# Designing a minibinder against a Pseudothermotoga protein

The target is the Peptidase MA-like domain-containing protein from Pseudothermotoga.

Target sequence: MSELVKLGDVSVALLFKIEKVAEFIKVPAEFDVIIYESENLAEFHQLSNRPYHVAAVYKNGMIITQPFYILKQKGLLEEVLFHEILHSILKKNFQLPAWIEEGFILFITGADFDELRGFHRDYFLRFIRRVRYEEIPDLLDCYRIDSSMECDNGR

Starting binder: MGRLLQFFPARDVEDLRRIISRRLGRAVRVLGRRGGELFVENIARSPVYRRLSPEERREIAREIYRVLREVFPDEEDARALFRRVARLLR

Folding the sequences together gives this model.
């Protein structure tokens, strides 16, 4: 196990979840991101240019988050980090359509449909209506960056 | 100020060089000089860096400087930041 910068009480559990997802989609559990925990919400807004309801952003290989104590109070820290790290893993191995990338992440992280809004909700619905769980690894293989295999799009 | 946190699987100097090559520029582009300072602080505090020989530490310093020269269009800006972070590498 390589060094993991401590992420509070969830660091071991987060690594386990990442490894299980990577195994499921047949890729290495390798990601190349830096996490910047903003000092306060004002700094988060300044760096991210996002509304204050957004907990974190993935920007230029960097995850910029709200302060961890705020995310912990809301029970969101592990989910937010898991979501953003999965983007890094997927982008390293696949060139996915946005609805597949976002839909898969929302599905595998257990996103609450009632709390989803905008394009996240649309992508999640599109994904779960068209993709069965057991089909996911083969579906993603169609978009593997260095793949020369043809895929059967009749799925 | 905020904190920079990283997962870096490094066993030796070459792994650290690779991490610096891939990540330092991103930290500086997003967070400016402060990003570089926080990044180098992460490296300097890491167990792998603390175990490096003096020559291996010089290799890390050279890699850091090389990246800063790529990121800053003005050489003086790269050198200024490098002088500040070099103290952290001791």
């Amino acid at each position: 196990m390589s060094e993991l910068v401590k992420l509070g009480d969830v660091s071991v559990a987060l690594l386990f979840k990442i490894e299980k997802v990577a195994e499921f989609i047949k890729v290495p559990a390798e990601f190349d991101v830096i996490i910047y925990e903003s000092e306060n919400l004002a700094e988060f807004h300044q760096l991210s240019n996002r509304p204050y309801h957004v907990a974190a952003v993935y920007k230029n290989g960097m995850i910029i988050t709200q302060p961890f104590y705020i995310l912990k109070q809301k029970g969101l820290l592990e989910e937010v980090l898991f979501h953003e790290i999965l983007h890094s893993i997927l982008k390293k191995n696949f060139q996915l359509p946005a609805w597949i990338e976002e839909g898969f992440i929302l599905f595998i992280t257990g996103a609450d449909f009632d709390e989803l809004r905008g394009f996240h909700r649309d992508y999640f619905l599109r994904f779960i209506r068209r993709v069965r769980y057991e089909e996911i690894p083969d579906l993603l293989d169609c978009y593997r960056i260095d793949s020369s295999m043809e895929c059967d799009n009749g799925r | 100020m905020g904190r920079l946190l990283q997962f870096f699987p490094a066993r030796d100097v070459e792994d650290l060089r690779r991490i610096i090559s891939r990540r330092l520029g991103r930290a500086v582009r997003v967070l400016g000089r402060r990003g570089g300072e926080l990044f180098v602080e992460n490296i300097a505090r890491s167990p792998v860096y603390r175990r490096l020989s003096p020559e291996e530490r010089r290799e890390i310093a050279r890699e850091i400087y090389r990246v800063l020269r790529e990121v800053f269009p003005d050489e003086e800006d790269a050198r200024a930041l490098f002088r500040r972070v070099a103290r952290l590498l001791r």

All structures and binding effects here are computed predictions, and experiments might show something different.

## 1. Pro47 to Ser

What happens when Pro47, in the binder's third helix, becomes serine?

Predicted binding is reduced, so the starting design remains the incumbent, the best design so far. Proline only grazes target Glu3, whereas serine hydrogen-bonds to it through both backbone and side chain. Elsewhere, binder Leu38 loses contact with target Tyr36. Proline's rigid ring may do more for the binder's shape than the new bonds do for the interface.

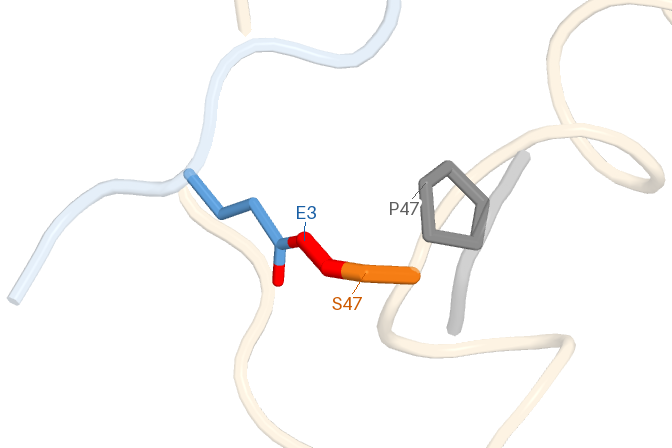
Binder Pro47 to Ser, with the old side chain in gray, the new one in orange and target Glu3 in blue. Here and below, any dashes link polar atoms that lie close in one sampled model; the text counts only contacts that most of the models share.

## 2. Gln6 to Gly

How does the binder's strand respond to changing Gln6 to Gly?

Predicted affinity is lower. Glutamine rests against target Ile34, while glycine instead forms a backbone hydrogen bond with target Leu7. Neighboring binder Phe7 gains contacts, but binder Arg26 loses its salt bridge to target Asp32. Glycine's flexibility may also make the strand costlier to hold in place.

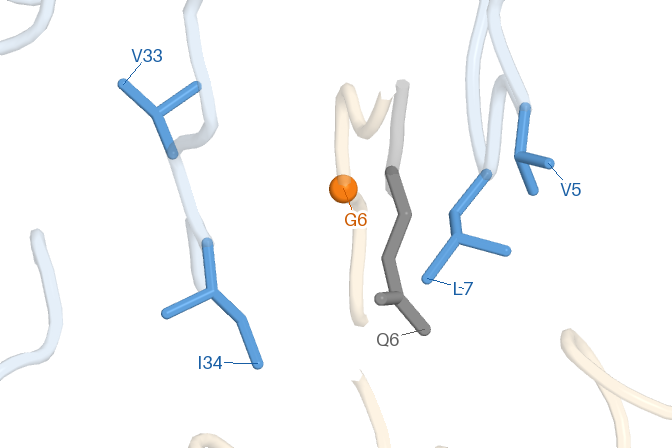
Binder Gln6 to Gly, with target Val5, Leu7, Val33 and Ile34.

## 3. Pro47 to Thr

Threonine adds a methyl group to serine's framework, so how does Pro47 to Thr fare?

This substitution is predicted to be harmful. Threonine hydrogen-bonds to target Glu3 and nestles against it, engaging it more than proline does. Both hydroxyl side chains thus add contacts yet fall short, which suggests that proline's value lies in shaping the backbone.

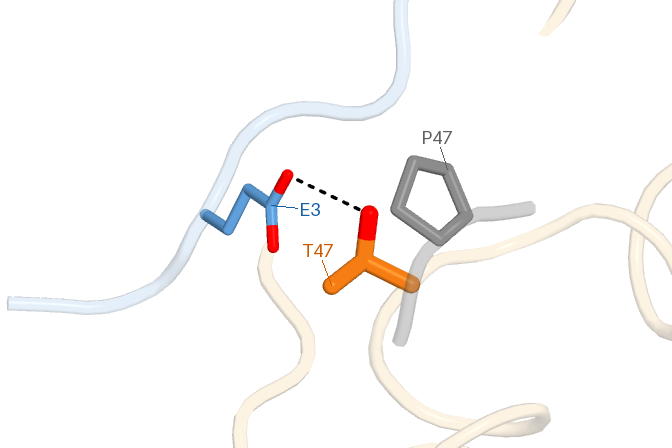
Binder Pro47 to Thr beside target Glu3.

## 4. Arg3 to Leu and Leu5 to Phe

What comes of pairing Arg3 to Leu with Leu5 to Phe on the strand?

The pair is predicted to destabilize the complex. Binder Leu3 keeps arginine's backbone hydrogen bond with target Glu37 but cannot form its salt bridge. Binder Phe5 still meets target Ile35 and Phe68, while trading target Leu7 for Glu3 and Leu4. The lost charge, the bulkier ring or both could be responsible.

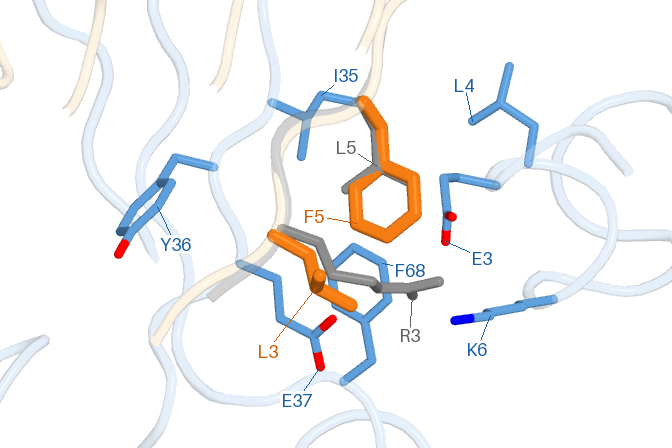
Binder Arg3 to Leu and Leu5 to Phe, with target residues including Glu3, Leu4, Ile35, Glu37 and Phe68.

## 5. Phe39 to Tyr

What does an added hydroxyl do when Phe39, in the binder's second helix, becomes tyrosine?

Predicted binding is greatly reduced. Phenylalanine has no lasting contact with the target, and tyrosine merely brushes target Ile34. The strand region gains backbone bonds, but binder Arg26 loses its bonds to target Asp32 and Gly61, and binder Leu38 leaves target Tyr36. The hydroxyl may disturb the binder's own packing and shift its helices.

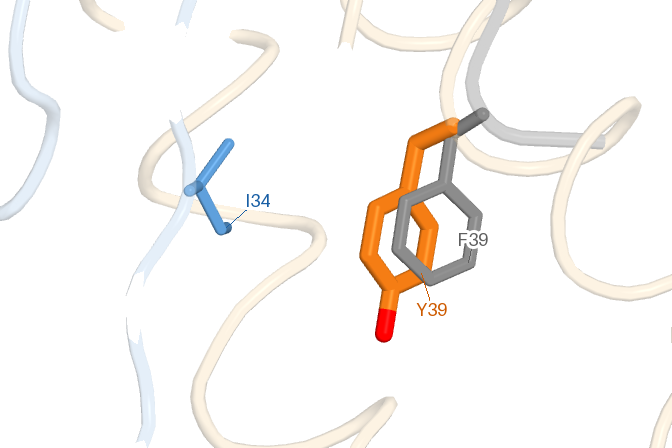
Binder Phe39 to Tyr near target Ile34.

## 6. Leu5 to Ile and Pro9 to Arg

How does the strand take Leu5 to Ile together with Pro9 to Arg?

Predicted binding is improved, and this design becomes the incumbent. Binder Ile5 keeps leucine's contacts with target Ile35 and Phe68, and exchanges target Leu7 for Gly8 and Val10. Where proline only skimmed target Ser2, binder Arg9 lies along target Ser2, Glu3 and Leu4 and forms a salt bridge with Glu19.

Binder Gln6 and Phe8 also gain backbone hydrogen bonds with target Leu7 and Val5, respectively. Better strand pairing is a plausible explanation, since isoleucine favors extended backbones and proline tends to interrupt them. This round cannot divide the credit between the substitutions.

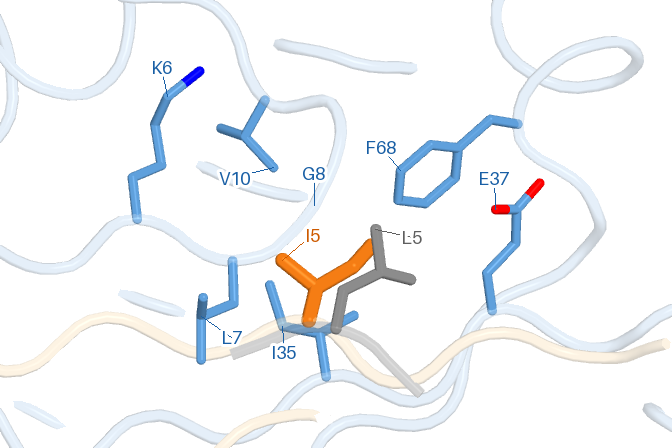
Binder Leu5 to Ile, with target residues including Leu7, Gly8, Val10, Ile35 and Phe68.

## 7. Met1 to Glu and Val30 to Ala

What follows from Met1 to Glu at the binder's tip and Val30 to Ala in its first helix?

Predicted affinity is lower than the new incumbent's. Binder Glu1 makes a backbone hydrogen bond to target Glu39, which methionine hardly reached, but it also brings a like charge nearby. Binder Ala30 retains valine's contact with target Met62 and loses Asn60. Either repulsion or thinner packing might account for the result.

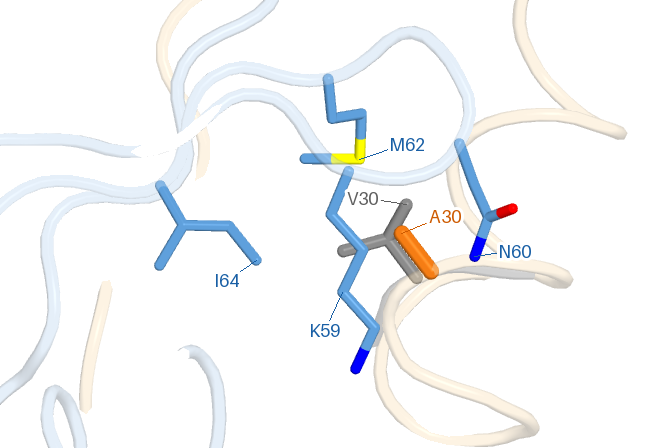
Binder Val30 to Ala, with target Lys59, Asn60, Met62 and Ile64.

## 8. Arg3 to Ala

What is the effect of changing the strand's Arg3 to Ala on its own?

The substitution is predicted to be damaging. The backbone hydrogen bond with target Glu37 survives, but the salt bridge disappears, along with some packing elsewhere, including binder Phe8 against target Leu7. Arginine's side chain therefore seems to add something beyond strand pairing.

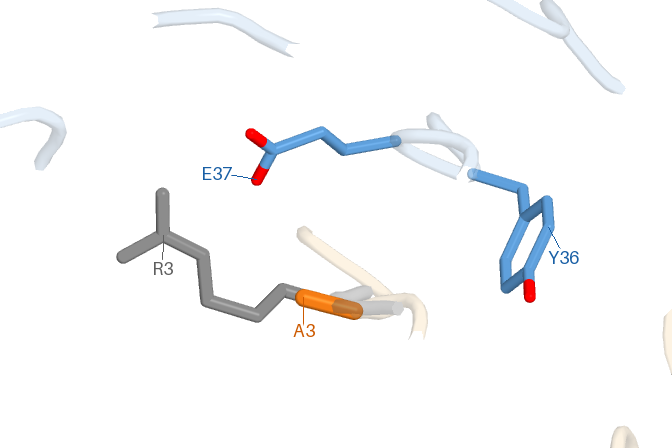
Binder Arg3 to Ala beside target Tyr36 and Glu37.

## 9. Arg26 to Ala

And what about Arg26 to Ala, in the binder's first helix?

Predicted binding is reduced. Alanine still touches target Gly61, but gives up arginine's hydrogen bond to that backbone and its salt bridge with target Asp32. Contacts along the strand are both gained and lost. The long, charged side chain probably helps fasten the helix to these target loops.

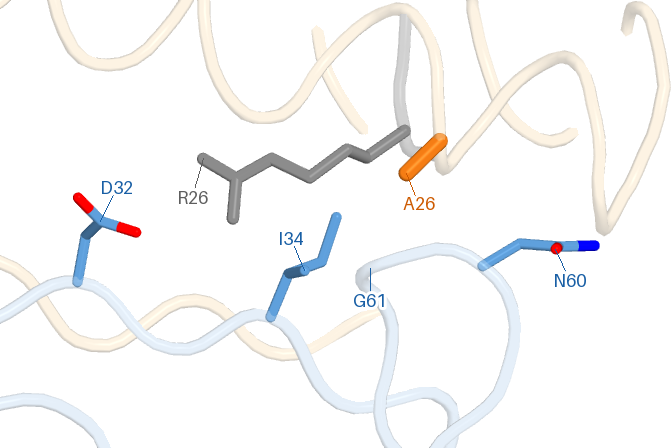
Binder Arg26 to Ala, with target Asp32, Ile34, Asn60 and Gly61.

## 10. Arg3 to Gln

How does a polar but neutral side chain perform when the strand's Arg3 becomes glutamine?

The result is lower predicted affinity. Like leucine and alanine, glutamine preserves the backbone bond with target Glu37 without the salt bridge. Polarity alone appears insufficient, pointing to positive charge as the useful feature.

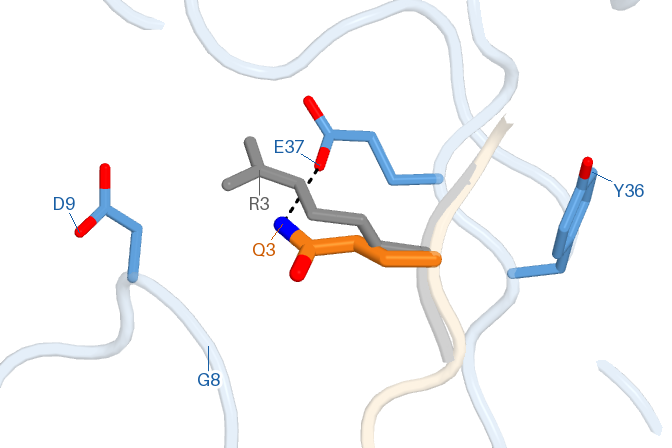
Binder Arg3 to Gln, with target Gly8, Asp9, Tyr36 and Glu37.

## 11. Phe8 to Leu and Arg9 to Met

What do Phe8 to Leu and Arg9 to Met do at the strand's far end?

Together they are predicted to be harmful. Binder Leu8 still touches target Val5 but loses phenylalanine's backbone bond to it and its contact with target Leu7. Binder Met9 settles against target Leu4 and Phe31, without arginine's salt bridge to Glu19. Backbone bonds from binder Gln6 and Ala10 also vanish, suggesting looser pairing, though neither substitution can be blamed alone.

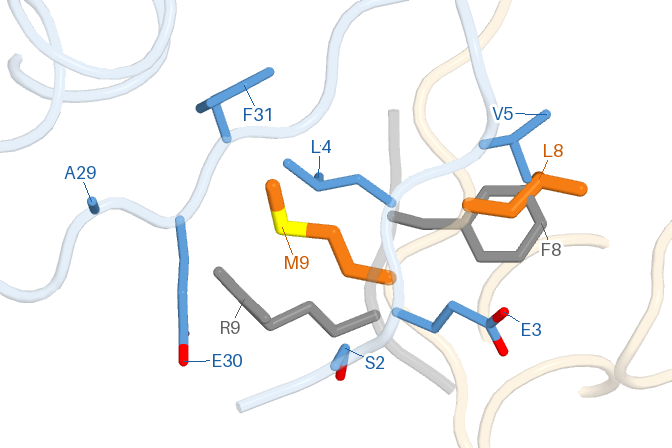
Binder Phe8 to Leu and Arg9 to Met, with target residues including Glu3, Leu4, Val5 and Phe31.

## 12. Phe7 to Asp and Leu38 to Phe

How does the complex respond to Phe7 to Asp in the binder's strand, plus Leu38 to Phe in its second helix?

The pair is predicted to destabilize it severely. Binder Phe7 sits among target Lys6, Val10, Leu15, Phe31 and Val33, whereas aspartate touches only target Leu4. Binder Phe38 loses leucine's contact with target Tyr36 and finds no steady replacement. Burying a carboxylate in a mostly hydrophobic pocket is costly, so aspartate is a likely contributor, but its effect is not isolated.

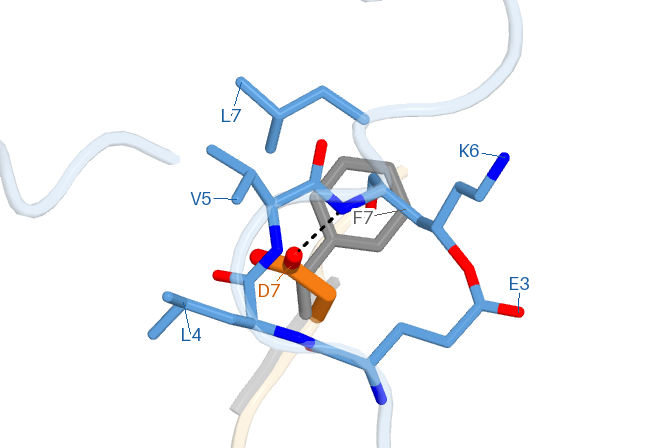
Binder Phe7 to Asp, with the old binder overlaid on the new pose, near target Glu3 through Leu7.

## 13. Ala10 to Asn

What happens when Ala10, in the loop after the binder's strand, becomes asparagine?

Predicted binding is sharply reduced. Alanine shares a backbone hydrogen bond with target Glu3, but the asparagine variant cannot be placed reliably on the target. The loop may need a small residue, although there are no dependable new contacts to explain the result.

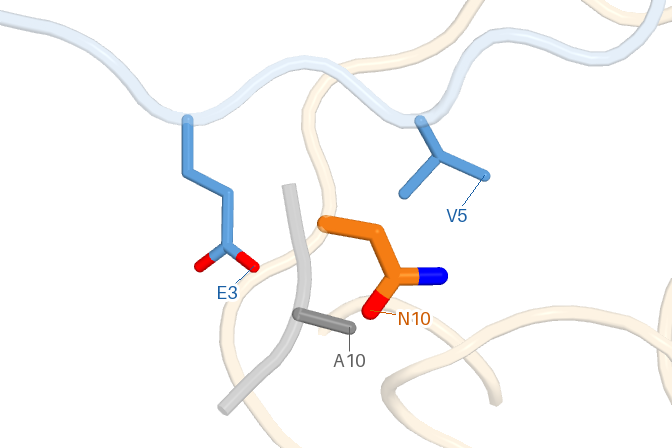
Binder Ala10 to Asn, with target Glu3 and Val5.

## 14. Arg3 to Lys and Leu31 to Arg

What results from Arg3 to Lys on the strand and Leu31 to Arg in the binder's first helix?

Predicted affinity is far lower, and the modelled arrangement becomes uncertain. In the incumbent, Arg3 pairs with target Glu37, and Leu31 fits against target Tyr36, Leu47 and Met62. Lysine conserves the charge, while arginine would introduce one into a hydrophobic patch. Chemistry casts more suspicion on position 31, but this round does not clear lysine.

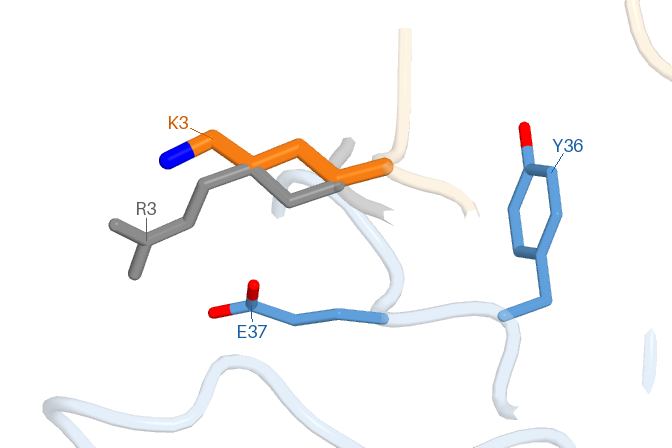
Binder Arg3 to Lys, with target Tyr36 and Glu37.

## 15. Phe7 to Ile

What does exchanging a ring for a branched side chain do, when the strand's Phe7 becomes isoleucine?

The substitution is predicted to be advantageous, and it is kept. Isoleucine gives up target Lys6, retains Val10, Leu15, Phe31 and Val33, and adds a backbone hydrogen bond with that last residue. Binder Gln6 also gains contact with target Ile34, and binder Ser46 with target Leu7. A smaller, strand-favoring side chain may fill the pocket while letting the backbones align.

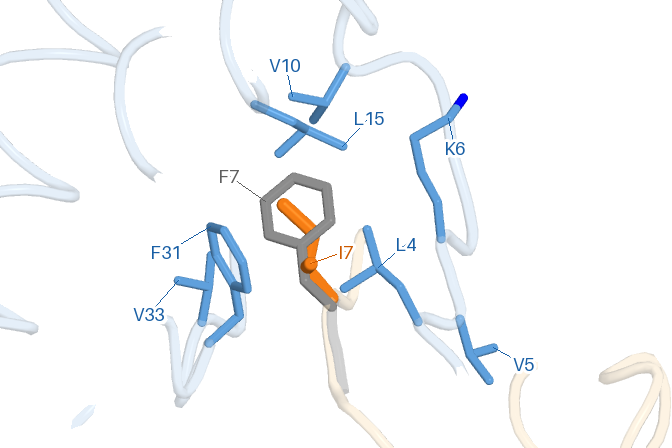
Binder Phe7 to Ile, with target residues including Val10, Leu15, Phe31 and Val33.

## The resulting design

The overall best design carries Leu5 to Ile, Phe7 to Ile and Pro9 to Arg. Its predicted binding is greatly improved over the start, and its interface is modelled with confidence.

Final binder: MGRLIQIFRARDVEDLRRIISRRLGRAVRVLGRRGGELFVENIARSPVYRRLSPEERREIAREIYRVLREVFPDEEDARALFRRVARLLR

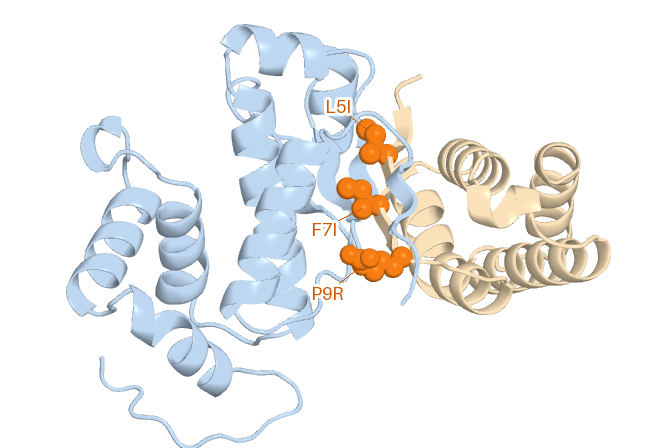
The whole final complex, with the target in pale blue, the binder in pale orange and side chains that differ from the start as orange spheres.

## What this target wants

The predictions favor a binder strand that pairs with the target backbone on both sides, at target Val33, Ile35 and Glu37 and at Val5 and Leu7. Hydrophobic side chains anchor it: binder Ile5 against target Ile35 and Phe68, Ile7 in the pocket around target Leu15 and Phe31, and Phe8 over target Val5 and Leu7. Of these, only Ile7 is supported by a lone substitution.

They also favor arginines facing acidic residues. In the final model, binder Arg3 pairs with target Asp9 (earlier Glu37), Arg9 with target Glu19, and Arg23 and Arg26 with target Asp32. Hydrophobic binder Val30, Leu31 and Leu38 cover the patch around target Tyr36 and Met62.

The predictions disfavor neutralizing binder Arg3 or Arg26, placing glycine at position 6 and, judging from paired substitutions, putting charge at positions 7 or 31. They favor keeping binder Ala10, Phe39 and Pro47, where every replacement tried lowers predicted affinity even though the original side chains make little contact with the target.